# A nanobody against the helix and strand surface of TsaE

The site on TsaE, a tRNA threonylcarbamoyladenosine biosynthesis protein from an unclassified Planctomycetota bacterium, poses a problem of mixed chemistry. A strand offers backbone hydrogen bonds, a helix carries both acidic and basic side chains, and nonpolar groups lie among them. A binder must cover the greasy patches without stranding the charges.

Target sequence: MRSSGHASTWTAETHSPEETLDLGRRIGRAARPGDVLALVGDLGSGKTVLAKGAAEGLGAASAREVTSPTFVLCREHLGGRMPFYHLDAYRLRGAADLEAIGAAEILGGDGLSALEWADRAPQALPPDHLEVRLEIIGPSDRRLTFTPRGRGAARLLAGLTPVAPGGC

Starting nanobody: QVKLQQSGGGLVQPGGSLRLSCAASESFNENQIVGWYRQAPGNQRELVATILYAGAAIYADSVKGRFTISRDNAKNTVYLQMNNLEPGDTAVYYCNLVDFDEDNNADQYWGQGTQVTVSS

This is the structural model for those sequences.
Amino acid sequence: MRSSGHASTWTAETHSPEETLDLGRRIGRAARPGDVLALVGDLGSGKTVLAKGAAEGLGAASAREVTSPTFVLCREHLGGRMPFYHLDAYRLRGAADLEAIGAAEILGGDGLSALEWADRAPQALPPDHLEVRLEIIGPSDRRLTFTPRGRGAARLLAGLTPVAPGGC
Amino acid sequence: QVKLQQSGGGLVQPGGSLRLSCAASESFNENQIVGWYRQAPGNQRELVATILYAGAAIYADSVKGRFTISRDNAKNTVYLQMNNLEPGDTAVYYCNLVDFDEDNNADQYWGQGTQVTVSS
Repeated sequence: MRSSGHASTWTAETHSPEETLDLGRRIGRAARPGDVLALVGDLGSGKTVLAKGAAEGLGAASAREVTSPTFVLCREHLGGRMPFYHLDAYRLRGAADLEAIGAAEILGGDGLSALEWADRAPQALPPDHLEVRLEIIGPSDRRLTFTPRGRGAARLLAGLTPVAPGGC
Repeated sequence: QVKLQQSGGGLVQPGGSLRLSCAASESFNENQIVGWYRQAPGNQRELVATILYAGAAIYADSVKGRFTISRDNAKNTVYLQMNNLEPGDTAVYYCNLVDFDEDNNADQYWGQGTQVTVSS
């Protein structure tokens, strides 16, 4: 079967935090170990809400406690199908700071990782990651642009809206 | 077995609008994703738009800003509003429901197809 690993973007629109949360749940249900979400967007764009949804979709025991890890830099949520790692690059100066806290062992490892503010530390991202750019387009409205980088990311994106081809 | 009944479609000039409807024989639930795919002659079936139970909508890049997917759970119906239609939008449009079970296995159901023709 041919890979769909060429960069194709998809755009999602949400009209409430619950819709963003639900989209995150679909991501979590489709995720496989090693998948990485690179979350990029302004404060209040929904990065943490999407991450919480992903933890919920994995069935993580502490998914309801997901909050931005801005001050602790990385949180681990267990109990689901795989570990969920929630990282935040907002207060880091670049990729070297993430390496110092062990991000390289986490990203692309045994679980699903979500890195908020990923554009502040692009060198920390593995080659295979799903970029999610979140834009505020209204008071309750958000636009999420999914850009897969690599084959695993392309598979994850395709898993959000699976289509079974006839006969195959 | 969920059955999907499509309506709408037809012939329209470039720049025009159409609205497609897809009525399900059963109430939607949170384990279901409903969407629209299209197939032009000689091409593979491709995603147009999907909508999650809570209302999050996902669009193919080629239709974003022009098409809007929505749902009316009281009527078990999903709609595709297509604005600013272009000749490249000419295709048979198929409604699709993906139904996930407790083990995350997916069953798919397809509507009968609706022809949309954009004639210059």

Residues are numbered sequentially along each chain, not by an antibody scheme, and belong to the nanobody unless marked as the target's. All structures and binding effects here come from computation and remain to be checked by experiment.

## CDR2 between helix and strand

The first design carries A56T, in CDR2, where alanine rests against target E19. The edit is predicted to be severely damaging, and no reliable binding pose emerges. Threonine's branched side chain may need more room than this spot allows.

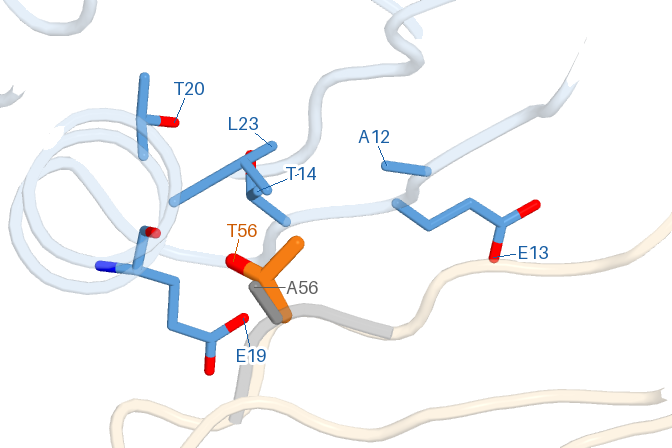
A56T overlaid on the earlier pose near target E13, E19 and L23, with the old side chain gray, the new one orange and target residues blue. Here and below, any dashes link polar atoms that lie close in one sampled model; only those that persist from model to model count as bonds in the text.

I58R replaces an isoleucine that lies against target W10, A12 and T161. Computed binding goes down sharply, leaving the complex without a credible arrangement. A long, charged side chain probably suits this largely nonpolar patch poorly.

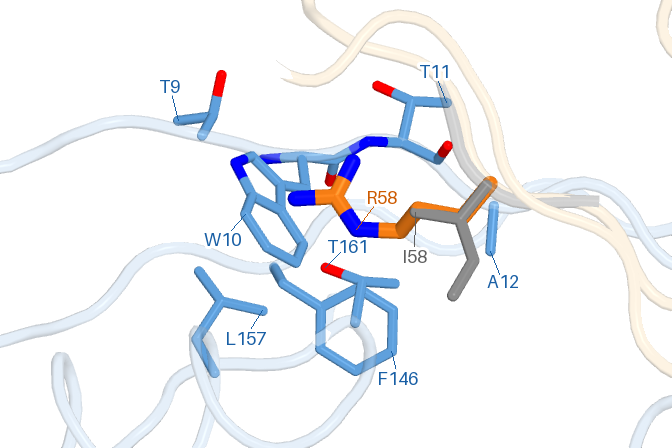
I58R overlaid on the earlier pose near target W10, A12 and T161.

L52Y/G55T alters a leucine touching target L23 and a glycine that grazes target E13, H15 and E19. The pair is predicted to be very damaging, and the nanobody cannot be placed with confidence. Both edits add bulk, so crowding is plausible, but either could be responsible.

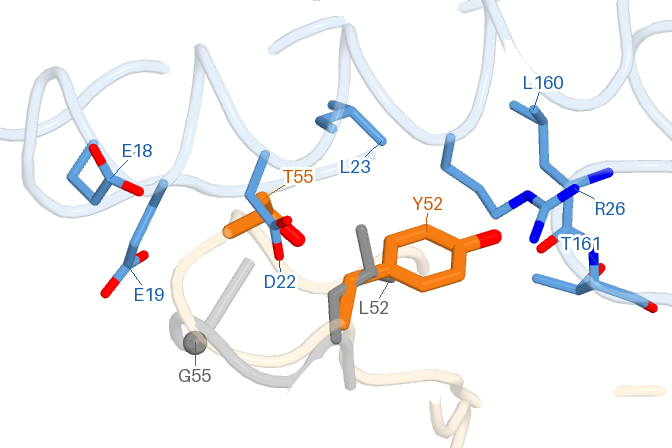
L52Y/G55T overlaid on the earlier pose near target E19, D22, L23 and R26.

## The strand edge and CDR3

A57V/F100I spans two loops. In CDR2, A57 shares a backbone hydrogen bond with target E13, while F100 in CDR3 leans on target R26 and P162. Computed binding falls steeply, with no dependable pose. Branching beside the strand or loss of the flat aromatic ring could each account for this.

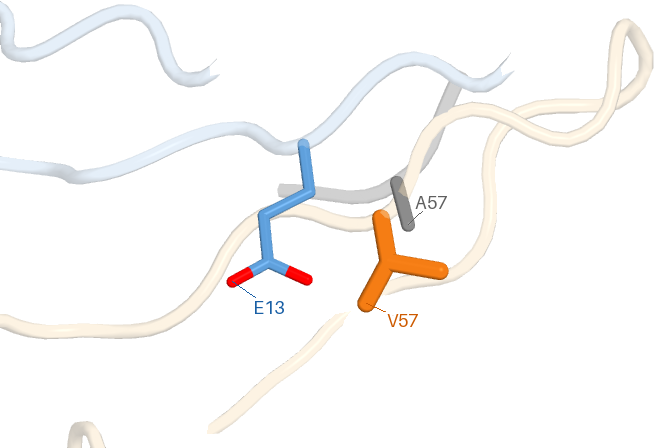
A57V beside target E13.

Y53W/Y59F exchanges aromatic residues in CDR2, where Y53 only brushes target D22 and Y59 bonds backbone to backbone with target T11. The combination is predicted to be advantageous and becomes the best design so far. W53 remains marginal, whereas F59 keeps the backbone bond and adds contact with target E13. Without its hydroxyl, the ring may settle better against the strand, though this design cannot separate the two edits.

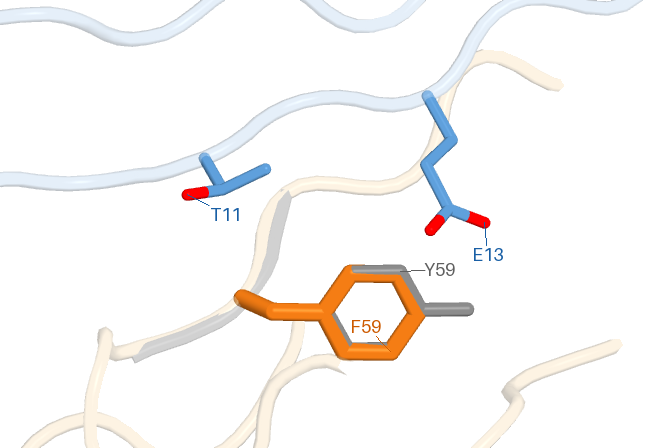
Y59F beside target T11 and E13.

On this new background, F100Y adds a hydroxyl to the ring touching target R26 and P162. Computed binding goes down. Y100 stays against target R26 and hydrogen-bonds to it, but loses contact with target P162. The new bond may not repay the cost of drawing a hydroxyl out of water.

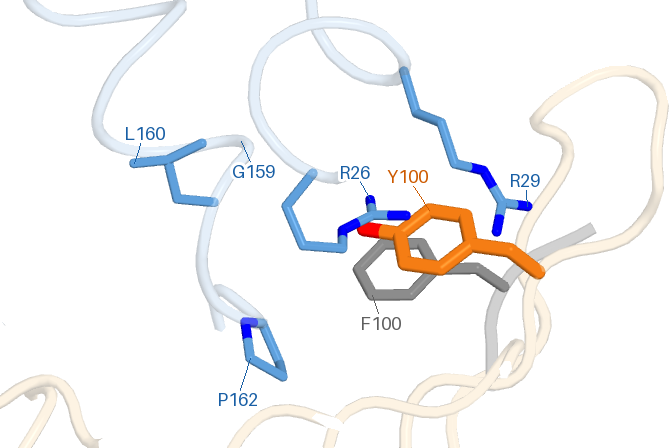
F100Y among target R26, R29 and P162.

A57E/N104G changes the alanine paired with target E13 and a CDR3 asparagine that now hydrogen-bonds to target R26 and touches target R29. A large loss of binding is predicted, and no convincing pose remains. Glutamate might be repelled by target E13, and glycine gives up the asparagine's polar side chain; their effects cannot be told apart.

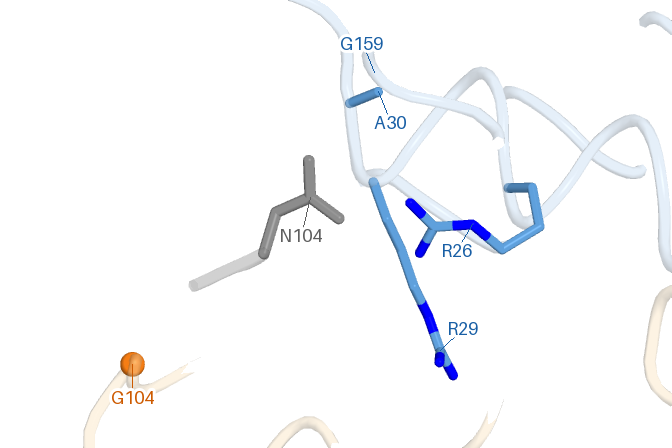
N104G overlaid on the earlier pose near target R26 and R29.

F59Y/F100Y puts hydroxyls on two rings: F59, which meets target T11 and E13, and F100, which meets target R26 and P162. This is predicted to be heavily damaging. Y100 keeps both neighbours and hydrogen-bonds to target R26, while Y59 retains its backbone bond but no longer rests on target E13. In the framework, Y37 loses its hydrogen bond to the backbone of target T161, and L47 gains contact with that residue. Since F100Y alone costs less, phenylalanine at 59 probably contributes, at least in this setting.

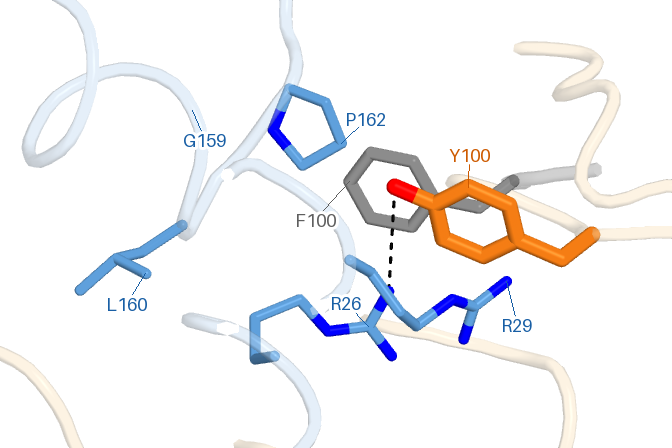
F100Y, from the F59Y/F100Y design, among target R26, R29 and P162.

## Facing the helix

L52T shortens a leucine that lies against target L23 and R26 in the best design so far. Computed binding drops a long way, and the pose becomes uncertain. Threonine is probably too short and polar to cover the target's leucine and the hydrocarbon stem of its arginine.

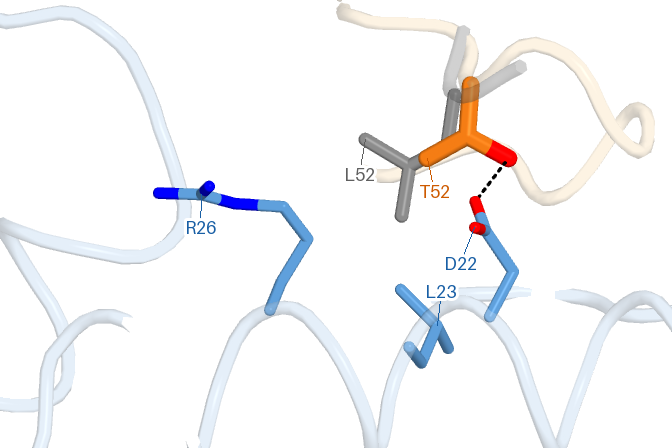
L52T beside target D22, L23 and R26.

L52D offers those same neighbours, target L23 and R26, a negative charge. It too is predicted to be severely damaging, with no trustworthy pose. Any attraction to the arginine seems outweighed by losing nonpolar contact and placing a carboxylate near target D22.

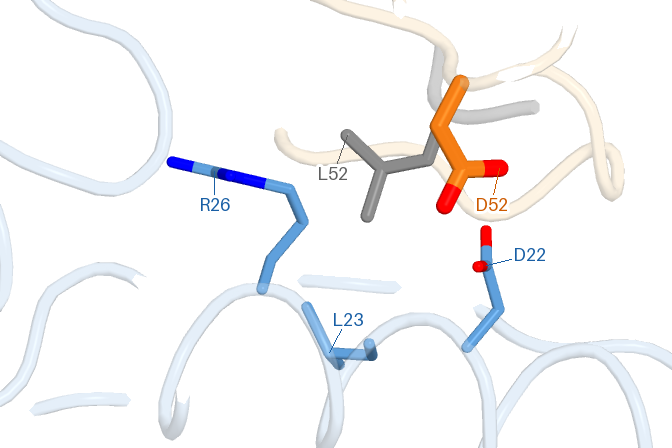
L52D overlaid on the earlier pose near target D22, L23 and R26.

G55L adds a side chain where glycine just skims target H15 and E19. Computed binding goes far down, and no settled complex is found. Such faint contacts explain little, but the loop may lack room here or need a backbone bend that glycine adopts easily.

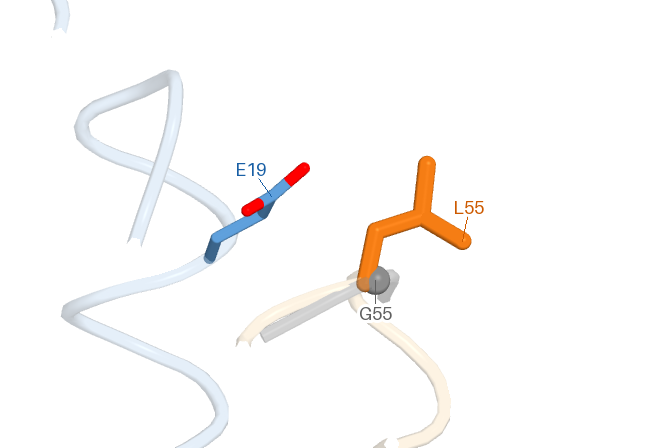
G55L overlaid on the earlier pose near target E19.

E30R reverses the charge of a CDR1 residue that has no consistent contact with the target. Computed binding goes up, making this the best design so far, with Y53W/Y59F retained. R30 comes near target R25, a like charge, so the contacts do not explain the gain. A longer-range attraction to the helix's acidic residues is one conjecture.

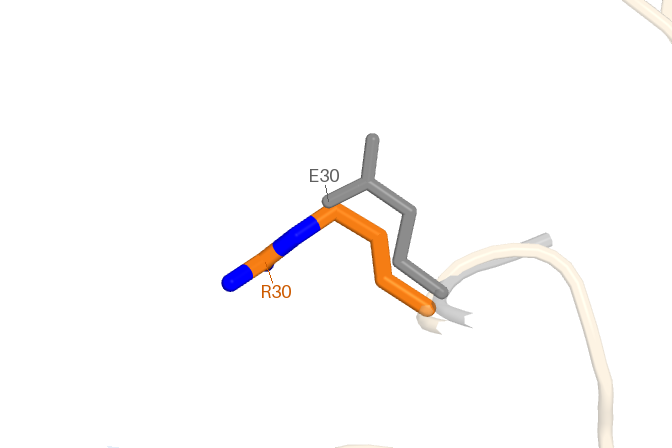
E30R, with no target residue close enough to be drawn.

With R30 in place, G55S makes a small addition to the glycine at the fringe of target H15 and E19. The edit is predicted to be highly damaging, and again the pose is unreliable. That serine fares as poorly as leucine suggests a need for glycine's backbone freedom, or space too tight for even a small side chain.

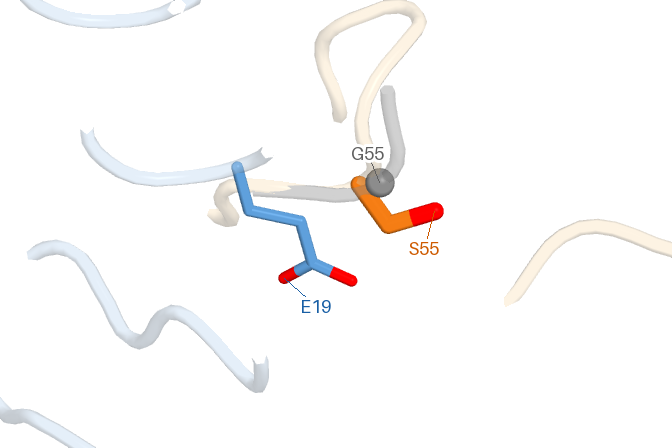
G55S beside target E19.

## The helix and the C-terminal loop

W53Y/F100Y alters the tryptophan that brushes target D22 and the phenylalanine against target R26 and P162. Computed binding goes down. Y53 stays peripheral, while Y100 keeps target R26, leaves target P162 and hydrogen-bonds to the backbone of target G159. Elsewhere, I33, Y37 and T50 lose contacts with target T161, although I33 gains target R26, L47 gains target T161 and I58 gains target A12. The decline resembles that of F100Y alone, so it gives no clear evidence that W53 matters.

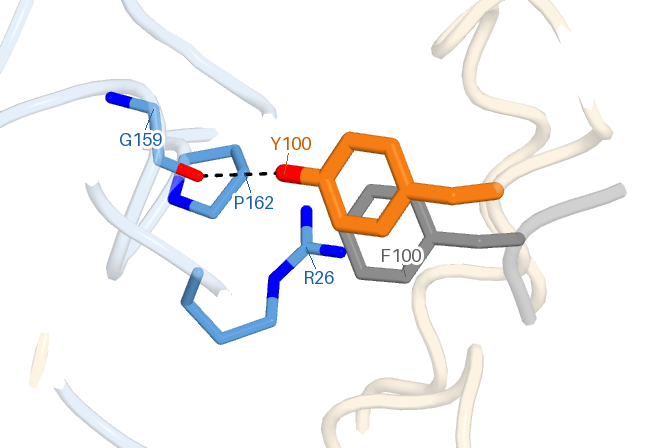
F100Y, from the W53Y/F100Y design, among target R26, G159 and P162.

L52W/Q108Y enlarges the leucine against target L23 and R26, along with a CDR3 glutamine that hydrogen-bonds to the backbone of target P162 and touches target V163. The pair is predicted to be strongly damaging and yields no well-defined pose. Tryptophan may overfill the space by the helix, or tyrosine may break the backbone bond; neither edit is tested alone.

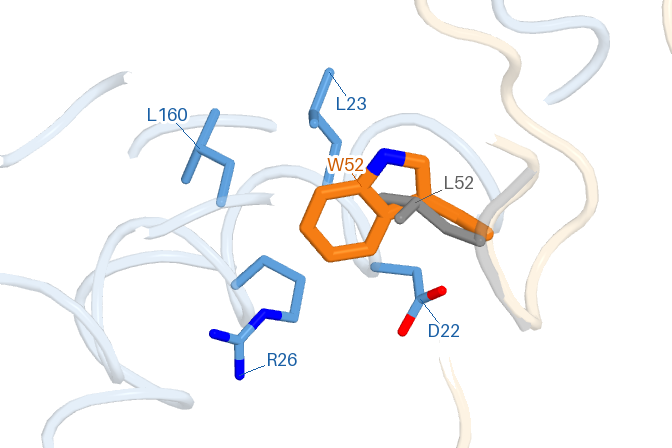
L52W overlaid on the earlier pose near target D22, L23 and R26.

## The interface as a whole

The best design overall carries E30R/Y53W/Y59F. It is predicted to bind better than the starting nanobody, with moderate confidence in the modelled interface.

Final nanobody: QVKLQQSGGGLVQPGGSLRLSCAASESFNRNQIVGWYRQAPGNQRELVATILWAGAAIFADSVKGRFTISRDNAKNTVYLQMNNLEPGDTAVYYCNLVDFDEDNNADQYWGQGTQVTVSS

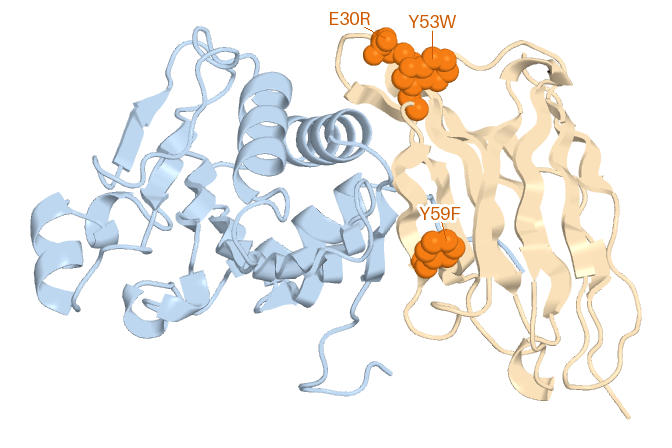
The final complex, with the target pale blue, the nanobody pale orange and the side chains that differ from the start as orange spheres.

Along the target's strand, the predictions favor backbone pairing of A57 and F59 with target E13 and T11, and nonpolar cover of target W10 by I58 and L47. Against the helix, they favor leucine at 52, glycine at 55 and alanine at 56, with A54 bonded through its backbone to target D22. Phenylalanine at 100 spans target R26 and P162, and N104 supplies hydrogen bonds to target R26 and R29. Y37, Q108 and W110 hold the target's loop from T161 to V163, though none is varied alone. Arginine at 30 is favored for reasons that remain unclear.

The predictions argue against added bulk at 55 or 56, arginine at 58, short polar residues at 52 and a hydroxyl on the ring at 100, and probably at 59. On this charged surface, they mostly favor close nonpolar fit and backbone hydrogen bonds over extra polar groups in the heart of the interface.